# Swapping side chains on a nanobody against an Aspergillus Kre9/Knh1-like protein

The surface covered by this nanobody is a loop of mixed hydrophobic and charged residues, together with part of a nearby helix. It belongs to a yeast cell wall synthesis Kre9/Knh1-like N-terminal domain-containing protein from Aspergillus.

Target sequence: MRFTLACLAALASSAAAYMVNAPMTGDQVPIQAGTIITWSAVDTDQPTFDLWLVNMRHFEPYARQIGQGINRDAQTYRVQGVSGVPPNTGYQFNFVRHGADANEAKERPLAQSGDFTVYGEGTV

Starting nanobody: EVQLVESGGGLVQPGRSLTLSCAASGFTSSNPPMGWYRQAPGKQRELVAAIVGETLEYADSVKGRFTISRDNAKNSIYLQMNSLRPEDTALYYCAARESYSAKLYWGQGTQVTVSS

The predicted pose of the binder on its target:
């Protein structure tokens, strides 16, 4: 009884269901020229989120906010004009609660895209 | 508790070689990101080399001369320093983090002095 009630309460509090559908693992993303993020969500997910570009595969982790207050129900968002991103593998888009700082954005996202590669302009 | 123990520092002549070692314990991650920083007197601490999974990183000033390697069984990393120069003189620190975290843990440092 006591453990069962605690487990049900914990599961209810963590029922968020944001899912990032693109980019997918292995995608090549022209982040300066532009890319499209797509996702699915449910009515109980937070109605807005902030968007971060993250890479935990570098020794010094990369984290940069690239959008804020994005509407859950739009289900698509265009990212463009993001310069200064070192070309590499292991990048993800993290969806985080509105107003999160960089540590929360790296460590406790609501959802993440697949691992994608960022390449520079002029790369084929 | 996380611990990082460096060894292998010393005084060497220019052009010679030295190997630094760092043993890690207390991490939750099985192969935590690990690396070497150095700090010369009056300068900022700088990343020298790192291993994250299979990815290797080197500072431009040491590429071709230094090689980082890992022994996963011992949770240890090594820095092979070849063709040492006086400007490589510094206190060398082992650093590591959990795979999921940005928090760096630091060793106490080991001195490398390159002088004729």
């Amino acid at each position: 009884m006591r453990f069962t009630l605690a487990c049900l309460a914990a599961l209810a509090s963590s029922a968020a269901a944001y899912m990032v559908n693109a980019p997918m693992t292995g995608d090549q993303v022209p982040i300066q020229a532009g890319t499209i993020i797509t996702w699915s969500a449910v009515d109980t997910d937070q109605p807005t989120f902030d968007l971060w570009l993250v890479n935990m595969r570098h020794f010094e982790p990369y984290a940069r906010q690239i959008g804020q207050g994005i509407n859950r129900d739009a289900q698509t968002y265009r990212v463009q004009g993001v310069s200064g991103v070192p070309p590499n593998t292991g990048y993800q888009f993290n969806f985080v609660r509105h107003g999160a700082d960089a540590n929360e954005a790296k460590e406790r996202p609501l959802a993440q895209s697949g691992d994608f590669t960022v390449y520079g302009e002029g790369t084929v | 508790e996380v611990q990082l123990v460096e060894s292998g520092g010393g005084l060497v002549q220019p052009g010679r070689s030295l190997t630094l070692s760092c043993a890690a314990s207390g991490f939750t991650s099985s192969n935590p990101p690990m690396g070497w920083y150095r700090q010369a007197p009056g300068k900022q601490r700088e990343l020298v080399a790192a291993i994250v999974g299979e990815t290797l990183e080197y500072a431009d000033s040491v590429k071709g001369r230094f090689t980082i390697s890992r022994d996963n069984a011992k949770n240890s990393i090594y820095l092979q320093m070849n063709s040492l120069r006086p400007e490589d003189t510094a206190l060398y620190y082992c650093a590591a983090r959990e795979s999921y975290s940005a928090k760096l843990y630091w060793g106490q440092g080991t001195q490398v002095t390159v002088s004729s």

All structures and binding changes here are computed, not measured. Numbering runs sequentially along each chain and follows no antibody scheme.

At the start, target Phe59 rests against binder Pro33, Tyr37, Leu47, Ala50, Val52, Ala95 and Leu104. Binder Arg97 hydrogen-bonds to the target loop's backbone, and binder Ser101 to Glu107 in the target helix. Each variant is made from, and compared with, the best design so far, called the parent sequence.

## S99F, Y100K and L104F

Suppose S99F, Y100K and L104F are introduced into CDR3. What happens to binding?

Result: Predicted binding increases greatly, and all three swaps enter the parent sequence. Binder Ser99 only grazes target Met56, whereas Phe99 lies against Met56 and Arg57. Binder Phe104 extends leucine's contact with target Phe59 to Glu60 and Pro61, while binder Lys100, like the tyrosine before it, stays peripheral. The new rings plausibly bury more of the loop, but no swap can be credited alone.

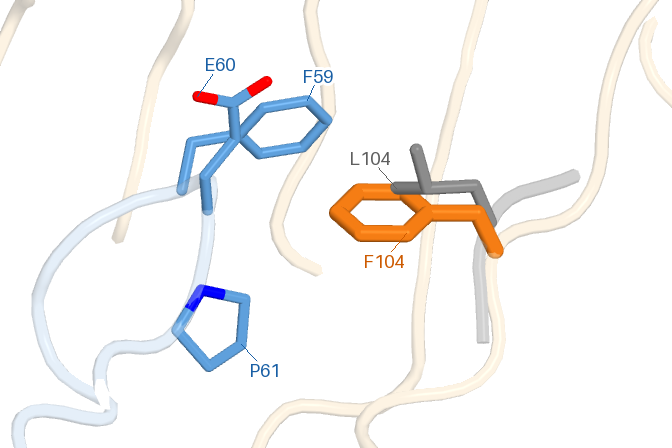
L104F beside target Phe59, Glu60 and Pro61, with the old side chain gray, the new one orange and target residues blue. Here and below, any dashes link polar atoms that lie close in one sampled model; the discussion ignores those that don't recur across predictions.

## A102R

Is the effect of A102R on affinity enhancing, neutral or detrimental?

Result: Strongly detrimental, in the prediction. In CDR3, Ala102 sits against target Lys106, and its backbone hydrogen-bonds to target Glu107. Arginine merely brushes these residues, and binder Ser101 also loses its bond to Glu107. The long, positive side chain probably fits poorly beside the lysine.

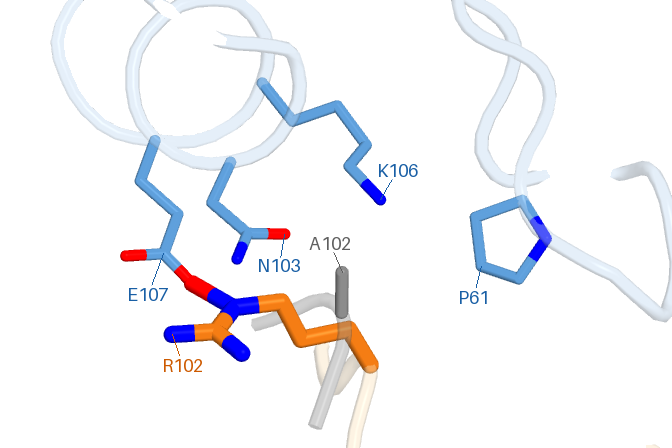
A102R with target Pro61, Asn103, Lys106 and Glu107.

## P33Q, A96V and K103F

Is the variant with P33Q, A96V and K103F at least as good as the parent sequence?

Result: No, its predicted binding falls short. Gln33 in CDR1 keeps proline's contact with target Phe59, and CDR3 positions 96 and 103 remain marginal. Elsewhere, binder Val52 loses target Arg57 and binder Phe99 loses target Met56, suggesting a shift in fit that cannot be traced to one swap.

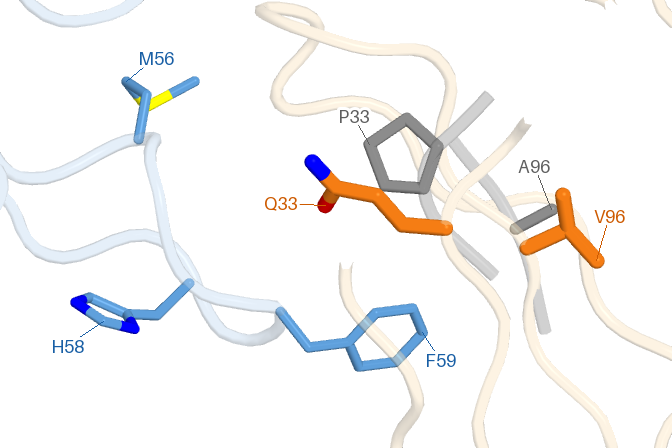
P33Q and A96V with target Met56, His58 and Phe59.

## P33V, E57N and A95Y

What happens to binding when P33V, E57N and A95Y are combined?

Result: Predicted binding drops sharply. In the parent sequence, binder Pro33 and Ala95 touch target Phe59, and binder Glu57 bonds to its backbone. The variant cannot be placed reliably, so crowding by the large tyrosine is only a possibility.

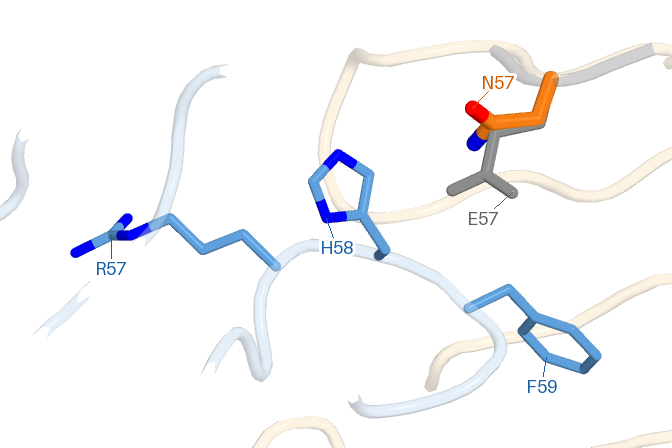
E57N with target Arg57, His58 and Phe59, the variant overlaid on the parent's pose.

## G35P

Classify G35P: does it enhance affinity, leave it alone or harm it?

Result: It severely harms predicted affinity. Gly35 in CDR1 only skims target Phe59, and the proline variant has no dependable binding position. Proline restricts the backbone and removes an amide hydrogen, so it may distort the nanobody beneath the site.

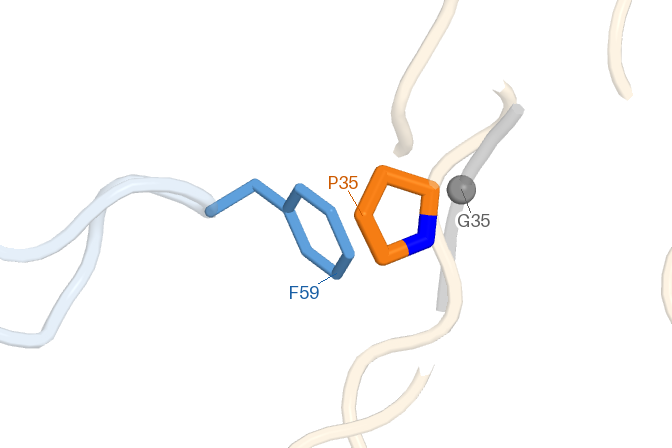
G35P with target Phe59, the variant overlaid on the parent's pose.

## A50V, R97Y and A102V

With the parent sequence as the bar, does the A50V, R97Y and A102V variant clear it?

Result: No, it is predicted to fall far short. No trustworthy complex emerges. Tyrosine is unlikely to reproduce binder Arg97's hydrogen bonds to the backbone of target Met56, His58 and Phe59. However, the swaps beside target Phe59 and Lys106 come with it, so the cause is not isolated.

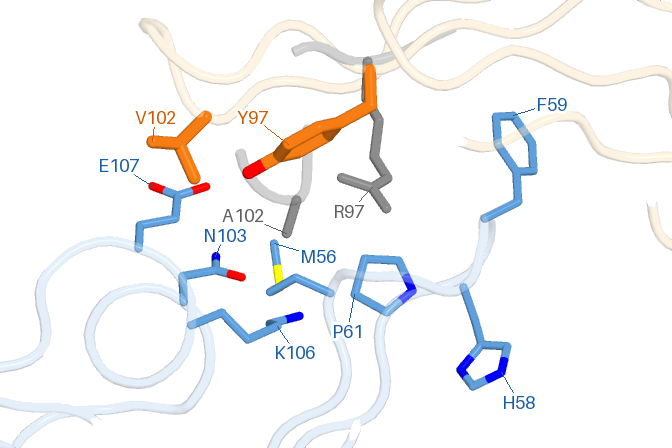
R97Y and A102V overlaid on the parent's pose, with target Met56, His58, Phe59, Pro61, Asn103, Lys106 and Glu107.

## E98P

If E98P is introduced, how does binding respond?

Result: Computed binding decreases. Neither glutamate nor proline at this CDR3 position touches the target consistently, so contacts do not explain the loss. Proline might bend the backbone that positions binder Arg97 and Phe99.

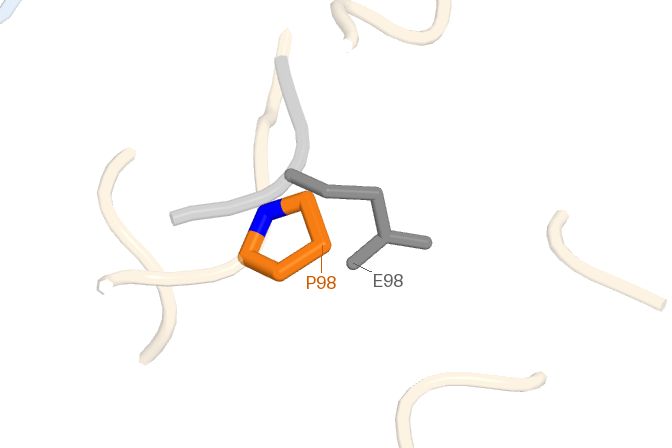
E98P, with no target residue near enough to draw.

## F104W

Is F104W enhancing, neutral or detrimental?

Result: Highly detrimental to modelled affinity. Tryptophan keeps binder Phe104's contacts with target Phe59 and Glu60 but loses Pro61. Binder Phe99 also leaves target Met56, and binder Ser101 no longer bonds to target Glu107. The larger ring seems to push CDR3 out of place.

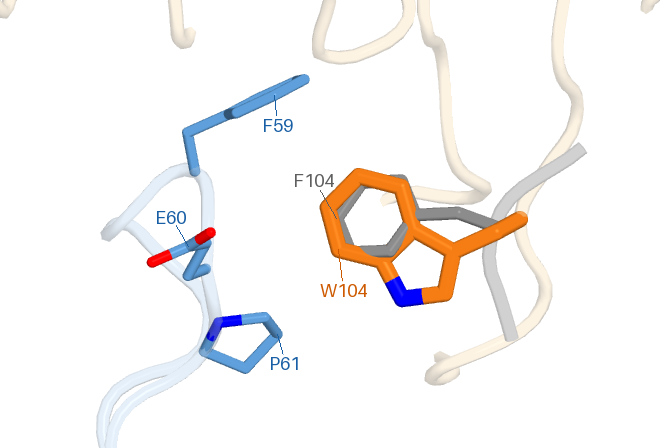
F104W with target Phe59, Glu60 and Pro61.

## A102V

Does A102V alone at least match the parent sequence?

Result: Yes, it surpasses it in predicted binding and is carried forward. Valine retains alanine's contact with target Lys106 and the backbone bond to Glu107, and adds packing against target Asn103 and Glu107. Its compact branch appears to fill space along the helix. The earlier loss with A50V and R97Y therefore probably involves one or both of those swaps.

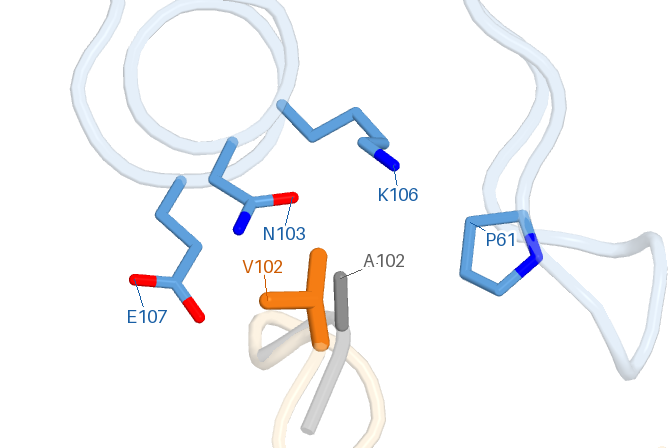
A102V with target Pro61, Asn103, Lys106 and Glu107.

## E57Y

Suppose E57Y is made in CDR2. What happens to binding?

Result: Predicted binding stays about the same, and the parent sequence is kept. Binder Glu57 hydrogen-bonds to the backbone of target Phe59, while tyrosine makes no lasting contact. That bond apparently contributes little.

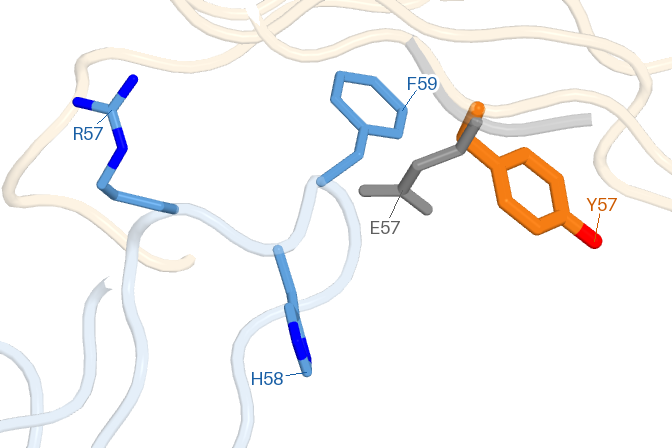
E57Y with target Arg57, His58 and Phe59.

## G35E, A50V and F99Y

How should the joint effect of G35E, A50V and F99Y on affinity be classified?

Result: Very detrimental, as computed. The nanobody adopts a different pose. Binder positions 35 and 50 leave target Phe59 for Thr38, with Val50 also meeting target Thr76, and binder position 99 loses target Met56 and Arg57. Larger residues at 35 and 50 may take up the room that target Phe59 needs, though their effects are not separated.

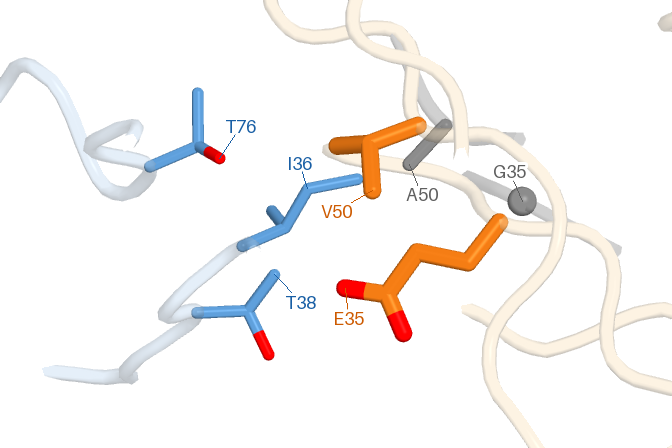
A50V and G35E with target Ile36, Thr38 and Thr76, the parent overlaid on the variant's pose.

## V102L

Does V102L meet the standard of the parent sequence?

Result: No, its predicted binding is far weaker. Leucine keeps target Lys106 but trades valine's contacts with target Asn103 and Glu107 for Met56 and Pro61. The hydrogen bonds to Glu107 from binder Ser101 and the position 102 backbone disappear, as they do with arginine. Side chains longer than valine seem to pry this segment off the helix.

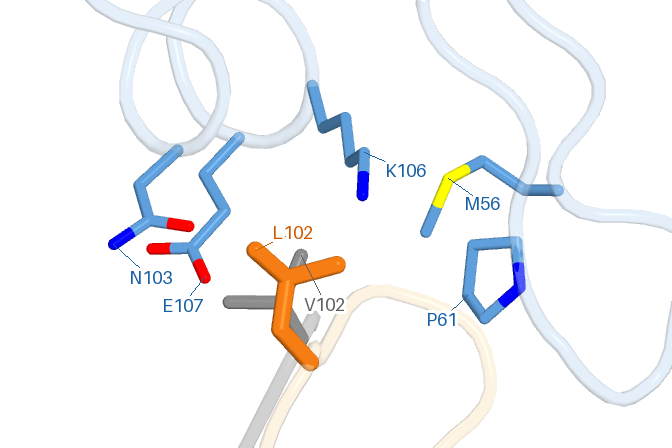
V102L with target Met56, Pro61, Asn103, Lys106 and Glu107.

## F99M

What does introducing F99M do to binding?

Result: Modelled binding is essentially unchanged, and Phe99 stays in the parent sequence. Methionine only grazes target Met56, where the ring lies against both Met56 and Arg57. This packing looks dispensable, a reminder that a visible contact need not be a valuable one.

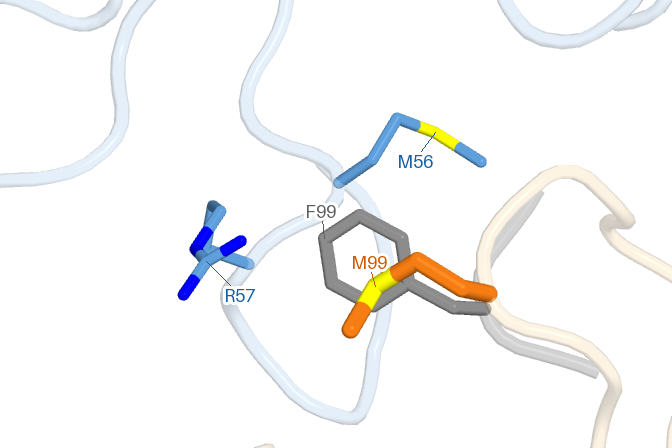
F99M with target Met56 and Arg57.

## P33V, A95W and A96W

Are P33V, A95W and A96W together enhancing, neutral or detrimental?

Result: Detrimental, with a large predicted loss. Binder positions 33 and 95 still meet target Phe59, but position 96 loses its light touch. Binder Val52 slips from target Phe59 to His58, and binder Phe104 loses target Glu60. A new hydrogen bond from binder Glu57 to target His58 does not compensate. The added bulk may unseat the loop.

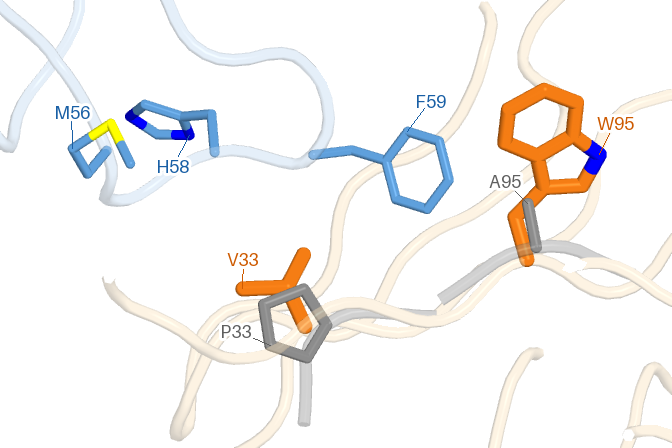
P33V and A95W with target Met56, His58 and Phe59.

## R97L, F99L and F104A

Can the variant with R97L, F99L and F104A keep up with the parent sequence?

Result: No, it falls far behind in predicted binding, and its placement is uncertain. Leucine cannot make binder Arg97's side-chain hydrogen bonds, and alanine is too short to span target Phe59 through Pro61 as binder Phe104 does. Since F99M is tolerated, these are likelier causes than F99L.

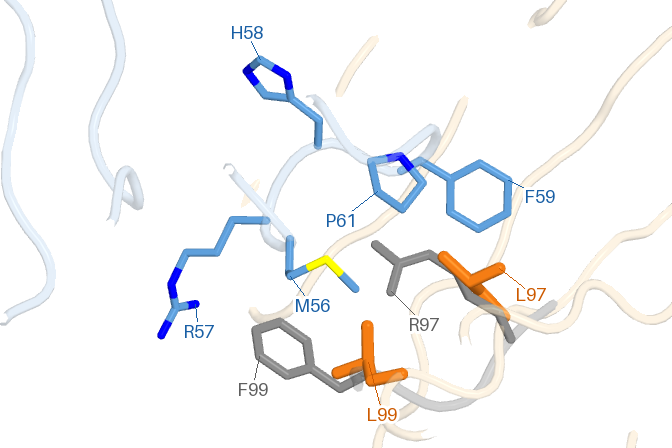
R97L and F99L overlaid on the parent's pose, with target Met56, Arg57, His58, Phe59 and Pro61.

## V52F, V102L and F104L

What happens to binding with V52F, V102L and F104L?

Result: Predicted binding decreases steeply. The swaps replace binder residues that touch the target loop and helix, and no convincing arrangement remains to inspect. V102L causes a large loss alone and could be enough to explain this one.

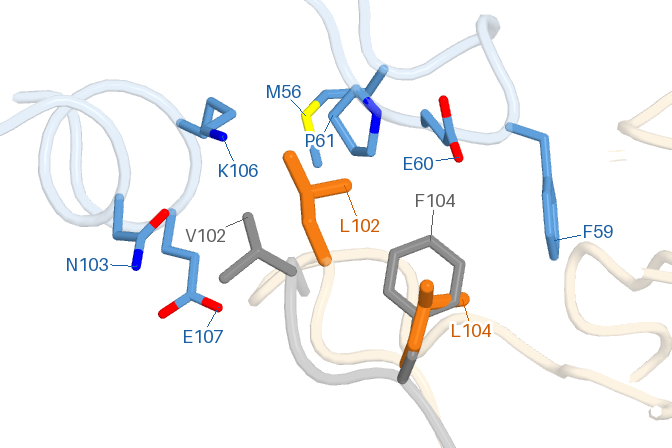
V102L and F104L overlaid on the parent's pose, with target Met56, Phe59, Glu60, Pro61, Asn103, Lys106 and Glu107.

## V52F

Classify V52F on its own: enhancing, neutral or detrimental?

Result: Detrimental to expected affinity. Val52 in CDR2 touches target Arg57 and Phe59, whereas phenylalanine touches Arg57 and His58. Binder Phe99 loses target Met56 and binder Phe104 loses target Glu60, as though the ring nudges the loop aside.

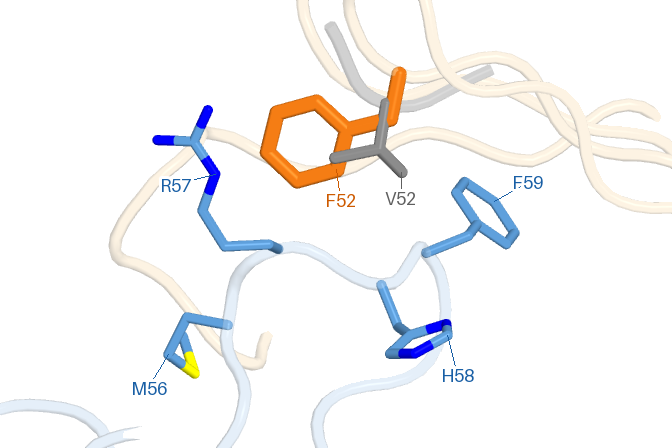
V52F with target Met56, Arg57, His58 and Phe59.

## V52P

Is the V52P variant at least the equal of the parent sequence?

Result: No, it is predicted to bind less well. Proline keeps target Phe59 but exchanges Arg57 for His58. Binder Glu57 gains a bond to target His58, and target Glu60 gains binder Leu47 while losing binder Phe104. Both single swaps at 52 shift contact toward target His58, suggesting that valine seats the loop better.

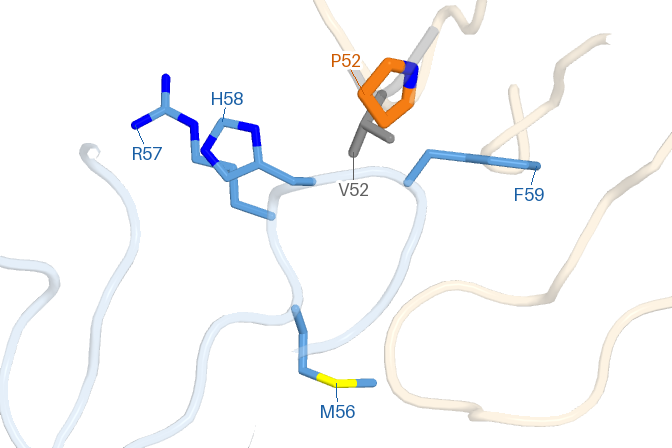
V52P with target Met56, Arg57, His58 and Phe59.

## The final design and what the target wants

The best design carries S99F, Y100K, A102V and L104F. Its predicted binding is far better than the starting nanobody's, and its interface is modelled with confidence.

Final sequence: EVQLVESGGGLVQPGRSLTLSCAASGFTSSNPPMGWYRQAPGKQRELVAAIVGETLEYADSVKGRFTISRDNAKNSIYLQMNSLRPEDTALYYCAAREFKSVKFYWGQGTQVTVSS

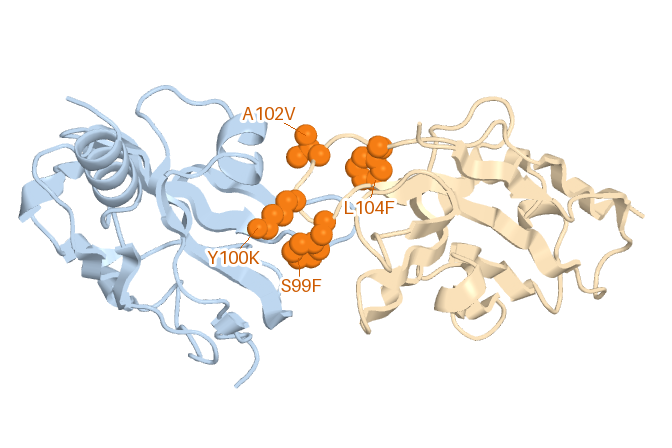
The final complex, with the target pale blue, the binder pale orange and side chains that differ from the start as orange spheres.

The predictions favor a snug, mostly hydrophobic pocket around target Phe59, built from binder Pro33, Tyr37, Leu47, Ala50, Val52, Ala95 and Phe104. Valine suits position 52 better than phenylalanine or proline, and phenylalanine suits 104 better than tryptophan. Polar contacts edge this pocket: binder Tyr37 bonds to target Glu60, and binder Arg97 to the loop backbone. That arginine looks worth keeping, although it is only replaced alongside other swaps.

At the target helix, the predictions favor a short, branched valine at binder position 102, with its backbone and binder Ser101 bonded to target Glu107. Binder positions 57 and 99 are more forgiving, accepting tyrosine and methionine respectively.

The predictions argue against longer side chains at binder position 102 and against proline at 35 or 98. They also discourage enlarging binder Ala50 or Ala95, although that evidence comes only from combined swaps.